# Reading an Antibody Interface on a Helix-Turn-Helix Domain

The target is the putative helix-turn-helix domain protein from Candidatus Methanoperedens nitroreducens; domains of this fold commonly bind DNA. The binder is an antibody Fv, with a heavy chain (HC) and a light chain (LC). Structures and outcomes alike are computed: a prediction model's confidence in the interface stands in for any measurement, so real binding remains unknown.

Target sequence: MNFGQKLRRLREEKGISQQELAKRLGYKSNSYIYDIEKGSFIPTDEKIKRLARALMIPSSRIKDILFESRLESLGIKDANFINMLKNYSRLTKSDKEAIVRVYLEKWKGRIKVFCK

Starting design: VH: EVQLQESGPSLVKPSQTLSLTCSVTGDSVTNDAWSWIRKFPGNKLEYMGYISAGGYTYYHPSLKSRISITRDTSKNQYYLQLNSVTTEDTATYYCASLDDGVWGAGTTVTVSS VL: DIVLTQSPATLSVTPGDSVSLSCRASQSISNYLHWYQQKSHESPRLLIKYASTLASGIPSRFSGSGSGTDFTLSINSVETEDFGMYFCQQDLRFPLTFGGGTKLEIK

Residues are numbered sequentially along each chain shown, not by an antibody scheme.

## Where the starting design sits

The antibody straddles a basic, helical surface and the short loop beside it. On the target, R24, K49, R50, R53, R61 and R90 supply positive charge, while M56, I57 and P58 form a more hydrophobic loop.

HC covers the helical side. Its Y50 and L98 pack against target R53, D99 forms a salt bridge with that arginine, and Y56 and Y58 pack against M56. The backbones of HC T30 and A53 hydrogen-bond to R50. LC covers the other side: Y32 rests on P58 and R61, Y50 hydrogen-bonds to S60, S52 and T53 reach R90, D91 pairs with R53, and F94 packs against M56. This is the first parent sequence.

## CDR-L3 and the front of CDR-H1

Candidate 1 carries LC L92→Y. It falls far behind the parent sequence in the prediction, and the parent stays. L92, in CDR-L3, has no steady target contact to lose, and the model finds no reliable placement for the tyrosine. The contacts do not explain the drop.

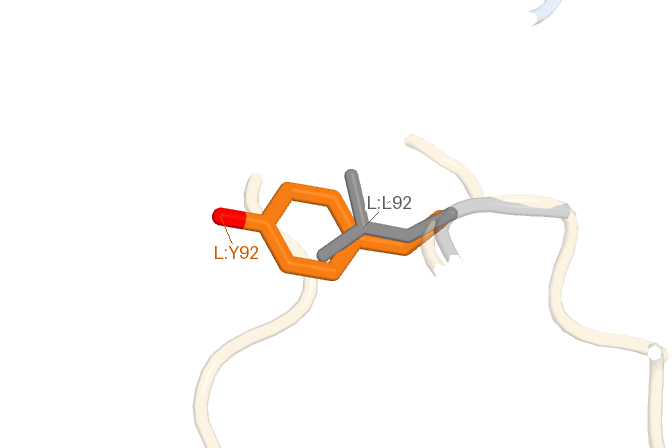
LC L92→Y laid onto the earlier design's pose, with the old side chain gray and the new one orange; target residues would be blue, but none is close enough to be drawn. In every panel, a dashed line is a polar contact in that particular model; the text follows the consensus of the predictions, so the two can differ.

Candidate 2 pairs HC D32→H with LC F94→L. Together they are predicted to destabilize the complex severely, so the parent sequence is kept. D32, in CDR-H1, only grazes target K49; F94, in CDR-L3, packs on M56. Neither replacement gets a dependable pose. Leucine offers M56 a smaller, non-aromatic surface, which may contribute, but the pair cannot be separated.

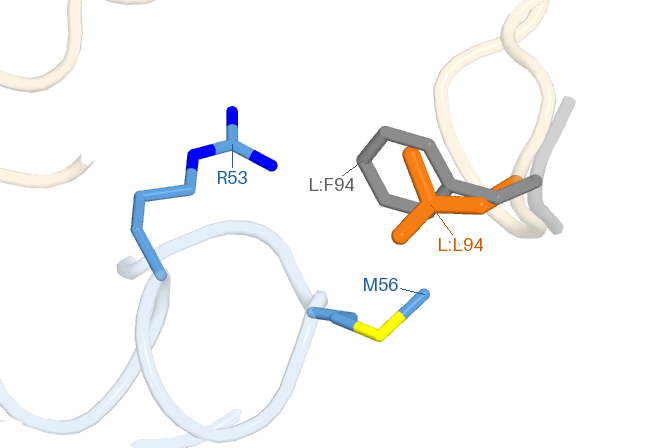
LC F94→L laid onto the earlier design's pose, near target R53 and M56.

## CDR-H2 and the light-chain tyrosines

Candidate 3 is a single substitution, HC T57→V, and it is predicted to bind far worse. The parent sequence is unchanged. T57 lies in CDR-H2 but makes no lasting contact with the target, and V57 is not placed with confidence. Valine is close to threonine in size but lacks its hydroxyl; why that should matter here is not visible in the contacts.

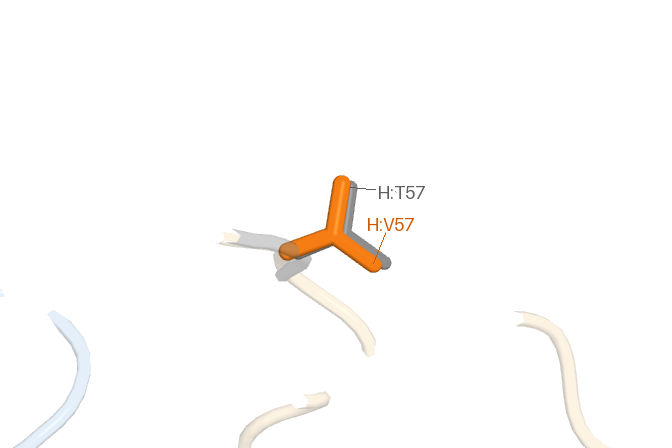
HC T57→V laid onto the earlier design's pose, with no target residue close enough to be drawn.

Candidate 4 combines HC G54→K with LC Y50→W. The prediction puts it far behind, and it is not carried forward. G54, in CDR-H2, sits at the fringe of target R24 and R50, whereas LC Y50, in CDR-L2, packs on S60 and hydrogen-bonds to it. The model commits to no pose for either new side chain. Lysine would bring positive charge towards two arginines, a plausible but unisolated cause.

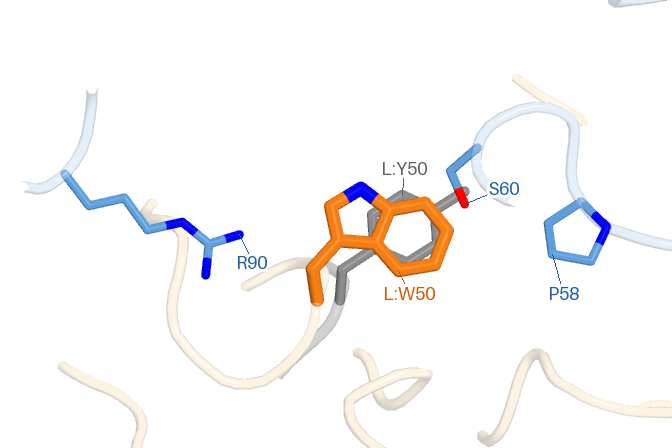
LC Y50→W laid onto the earlier design's pose, near target P58, S60 and R90.

Candidate 5 joins HC N31→Q and LC Y32→W. This pair, too, is predicted to weaken binding greatly, leaving the parent sequence in place. HC N31 brushes K49 and R50; LC Y32, in CDR-L1, packs on P58 and R61. Neither replacement has a trustworthy position. Tryptophan is bulkier than tyrosine and may fit poorly beside P58 and R61, though the glutamine could equally be at fault.

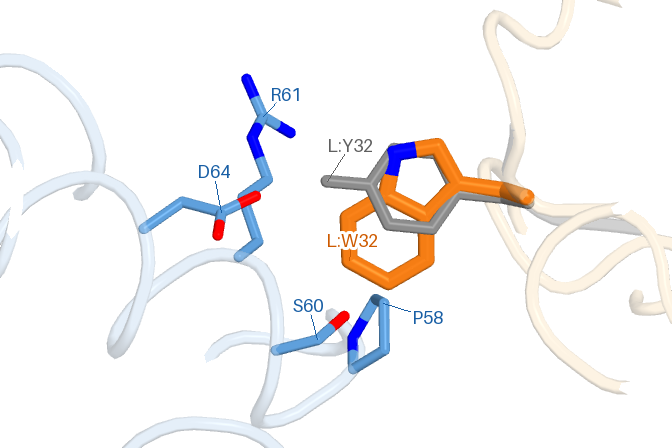
LC Y32→W laid onto the earlier design's pose, near target P58, S60, R61 and D64.

Candidate 6 makes one change, HC Y56→F. It comes out ahead in the prediction and becomes the parent sequence. Before and after, residue 56 packs on target R24 and M56, so the contact list does not account for the gain. One inference is that the ring does the work here: the tyrosine's hydroxyl had no recorded hydrogen bond to the target, and phenylalanine dispenses with it.

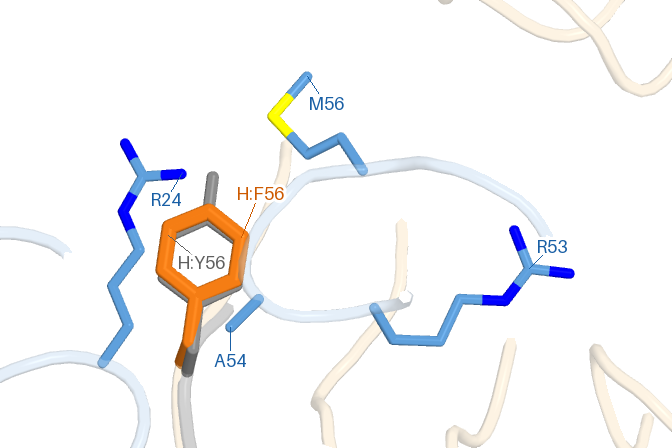
HC Y56→F, near target R24, R53, A54 and M56.

Candidate 7 brings HC G54→Y and LC Y50→H into that new parent. It is predicted to bind far worse, and the parent sequence with F56 remains. G54 still only skims R24, L25 and R50, while LC Y50 holds S60 as before. Confidence in the pose is lost for both replacements. A large tyrosine may crowd a spot where glycine has no side chain, but the histidine changed at the same time.

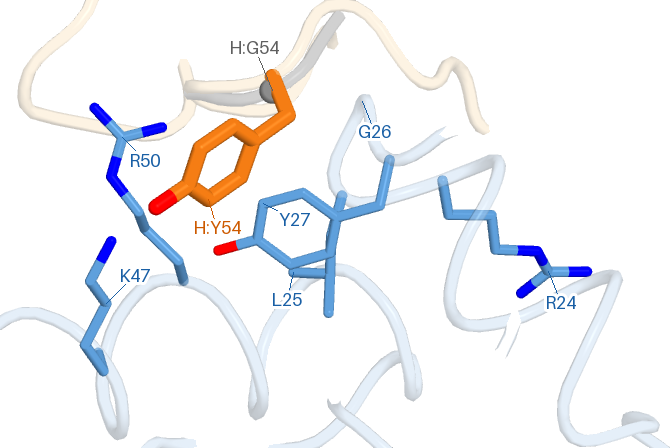
HC G54→Y laid onto the earlier design's pose, near target R24, L25, G26, Y27, K47 and R50.

## CDR-H3 and its surroundings

Candidate 8 contains HC D100→L and LC L92→Y. The prediction places it far behind, so it is set aside. Neither D100, in CDR-H3, nor L92 has a steady target contact in the parent sequence, and neither new residue is positioned reliably. Contacts offer no explanation, and the result cannot be assigned to one substitution.

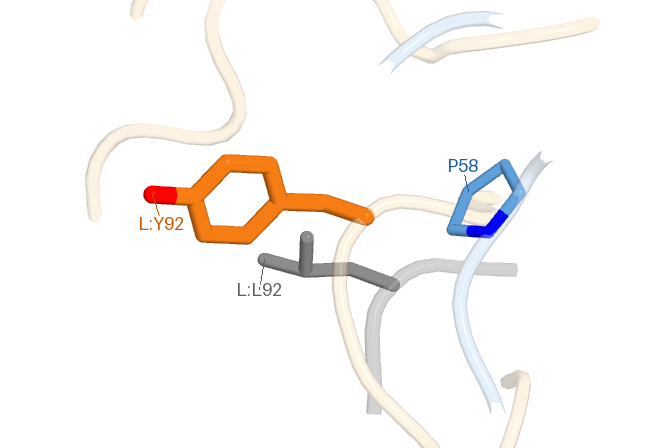
LC L92→Y, near target P58.

Candidate 9 has two heavy-chain substitutions, G54→T and L98→G. A large loss is predicted, and the parent sequence holds. G54 has only fringe contacts, but L98, in CDR-H3, packs on target R53. The model gives no secure pose for T54 or G98. Glycine removes the side chain that covers R53, a likely cost, although this pair does not isolate it.

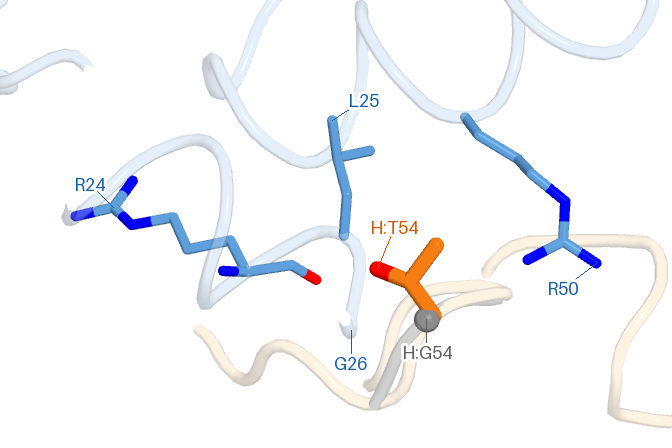
HC G54→T laid onto the earlier design's pose, near target R24, L25, G26 and R50.

Candidate 10 changes HC Y58→R and HC L98→I. It is predicted to destabilize the complex strongly and is not adopted. Y58, in CDR-H2, packs on M56, and L98 on R53; both replacements lack a credible placement. Arginine swaps an aromatic ring for a charged chain beside hydrophobic M56, which may hurt, but isoleucine's share is unknown.

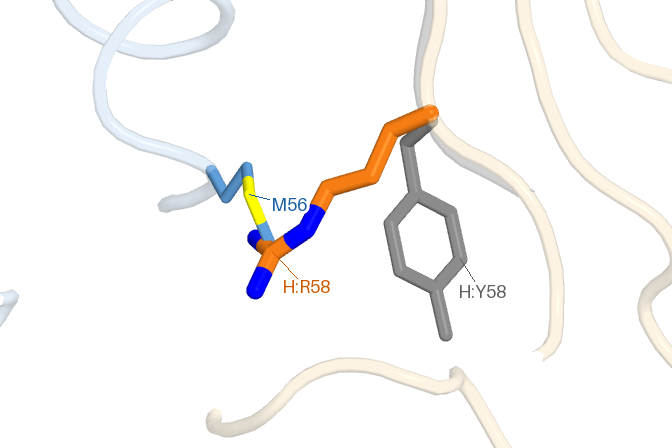
HC Y58→R laid onto the earlier design's pose, near target M56.

## Across the two chains: CDR-H2, CDR-L3 and CDR-H3

Candidate 11 pairs HC G54→T with LC L92→Y. It comes out ahead in the prediction and becomes the new parent sequence. T54 now hydrogen-bonds to the backbone of target R24 and packs on L25, where G54 merely skimmed the surface. Y92 packs on R61, and its backbone hydrogen-bonds to the same residue. Elsewhere, HC S52 gains packing on R53 and F56 on A54, LC Y32 trades P58 for S60, and HC T30 and A53 lose contacts with R50. The new contacts on both chains plausibly outweigh those losses, but the two substitutions share the credit.

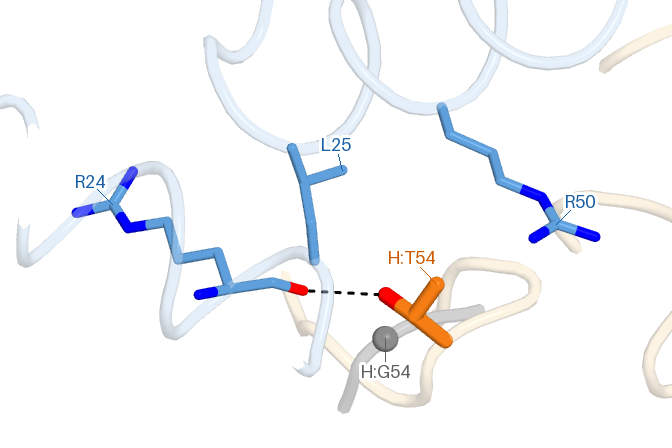
HC G54→T, near target R24, L25 and R50.

Candidate 12 combines HC L98→G with LC F94→Y. It comes out behind in the prediction, by a plain margin, and the parent sequence stays. G98 has only a glancing contact with R53. Y94 keeps F94's packing on M56, I57 and P58 and adds a hydrogen bond to R53. HC D99 also gains a salt bridge with K49 and a hydrogen bond to S59, while LC T53 loses its bond to R90. The loss of leucine's bulk over R53 may outweigh these gains.

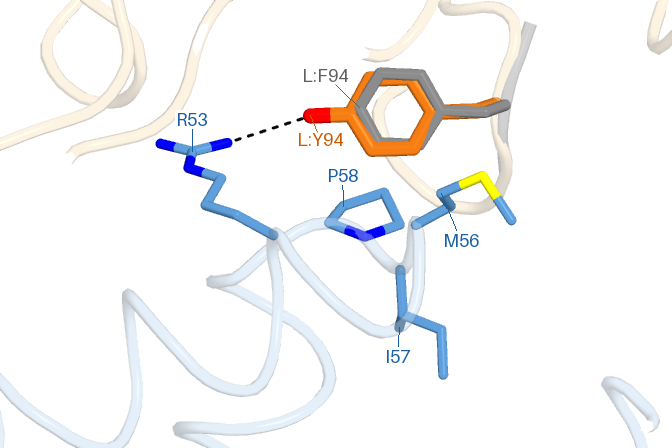
LC F94→Y, near target R53, M56, I57 and P58.

## CDR-L1 and the base of CDR-H3

Candidate 13 tests LC N31→D alone. The prediction barely distinguishes it from the parent sequence, which is retained. N31, in CDR-L1, has no steady target contact. D31 places a negative charge near the target's own negative D64, an unfavorable pairing, while HC D99 gains a salt bridge with K49. These effects may roughly cancel.

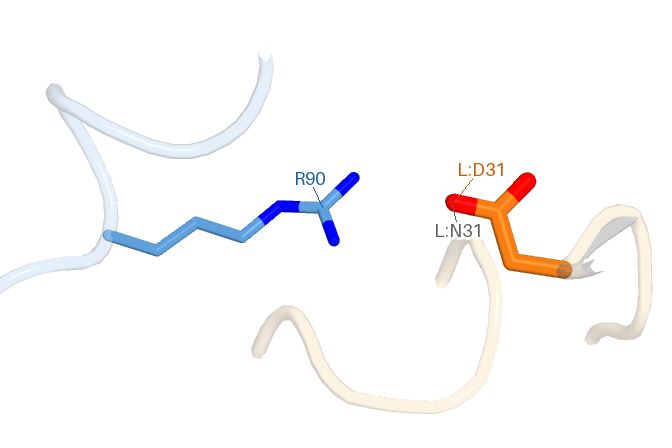
LC N31→D, near target R90.

Candidate 14 adds HC L98→G to LC N31→D. Now the complex is predicted to be far less stable, and the parent sequence is kept. L98's packing on R53 is no longer secure, and neither new residue is placed confidently. As N31→D alone changes little, suspicion falls on the glycine.

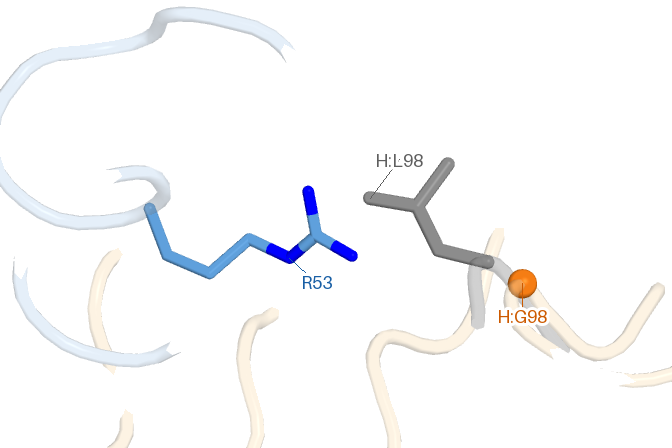
HC L98→G laid onto the earlier design's pose, near target R53.

Candidate 15 isolates that substitution: HC L98→G alone. It is predicted to bind far worse, and the parent sequence stands. With the leucine gone, no dependable pose remains. This supports the inference that R53 needs a side chain packed over it. Candidate 12, with LC F94→Y as well, fell less far, so Y94 may partly compensate; Y94 alone is untested.

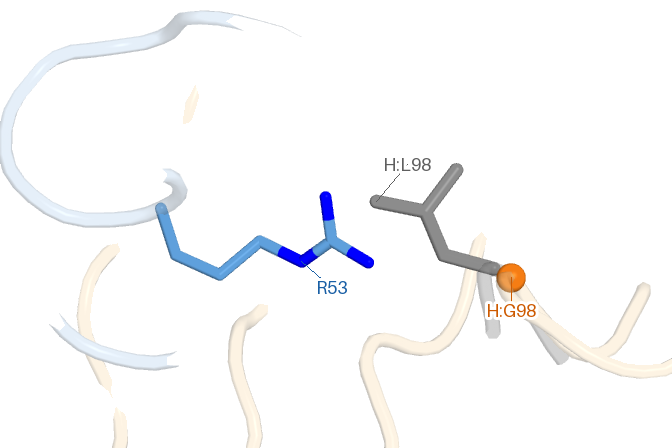
HC L98→G alone, laid onto the earlier design's pose, near target R53.

## CDR-H2 again, and the rim of CDR-L3

Candidate 16 carries HC F56→N. It drops far behind in the prediction and is not carried forward. In the parent sequence, F56 packs on R24, R53, A54 and M56; N56 has no reliable placement. Asparagine is smaller, polar and non-aromatic, so it probably cannot replace that broad packing.

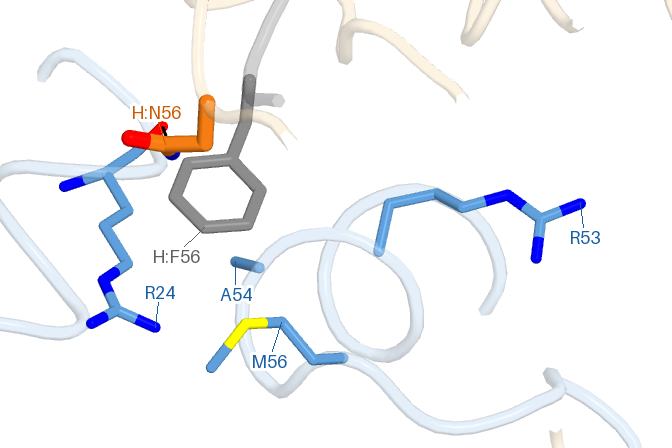
HC F56→N, near target R24, R53, A54 and M56.

Candidate 17 makes LC R93→Q. It is predicted to bind about as well as the parent sequence, which is not replaced. Both R93 and Q93 lightly touch P58 and R61. Removing a positive charge near R61 might have helped, yet no clear gain appears, even with new HC contacts from T54 to R50 and from D99 to K49.

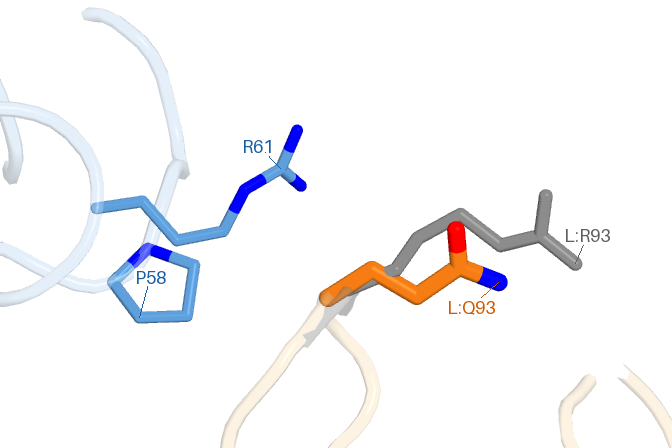
LC R93→Q, near target P58 and R61.

The best design is therefore candidate 11, which carries HC Y56→F, HC G54→T and LC L92→Y. It is predicted to bind far better than the starting design, with moderate confidence in its interface.

Final design: VH: EVQLQESGPSLVKPSQTLSLTCSVTGDSVTNDAWSWIRKFPGNKLEYMGYISATGFTYYHPSLKSRISITRDTSKNQYYLQLNSVTTEDTATYYCASLDDGVWGAGTTVTVSS VL: DIVLTQSPATLSVTPGDSVSLSCRASQSISNYLHWYQQKSHESPRLLIKYASTLASGIPSRFSGSGSGTDFTLSINSVETEDFGMYFCQQDYRFPLTFGGGTKLEIK

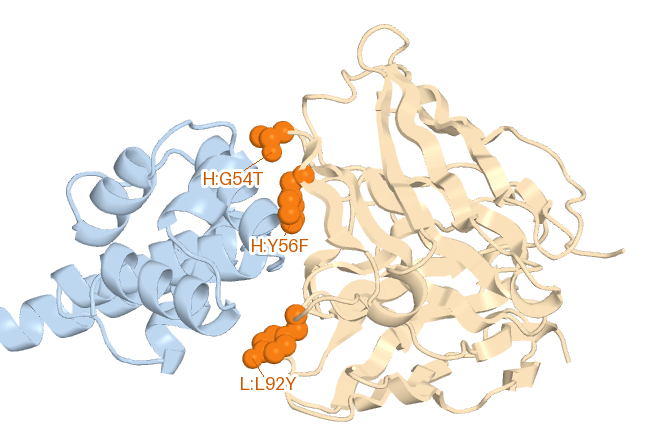
The whole final complex, target pale blue and binder pale orange, with the side chains that differ from the start shown as orange spheres.

## What this target wants from a binder

The predictions favor a heavy chain that packs closely around target R53. HC L98 is the clearest case: glycine fails there alone, and isoleucine failed only alongside Y58→R, so it remains unresolved. HC D99 suits the basic surface through its salt bridge with R53, though it was never varied.

At HC 56, the predictions favor an aromatic residue, phenylalanine over tyrosine, and disfavor small, polar asparagine. HC Y58 and LC F94 also pack on M56; keeping them aromatic is sensible, but their replacements were always tested in pairs.

HC 54 and LC 92 depend on context. Threonine and tyrosine succeed there together, yet T54 failed beside G98, and Y92 failed both alone in the starting design and beside L100. Lysine and tyrosine at HC 54 also fared badly, each with a change at LC Y50. That tyrosine, which meets S60, is best left alone, as is LC Y32, though neither was tested singly.

HC T57 deserves caution: valine fails there without a visible reason. LC N31 and R93 tolerate the single changes tried, with little to gain. Overall, the predictions favor aromatic and hydrophobic packing around R53 and M56, acidic groups facing the basic helices, and no added positive charge or loss of packing there.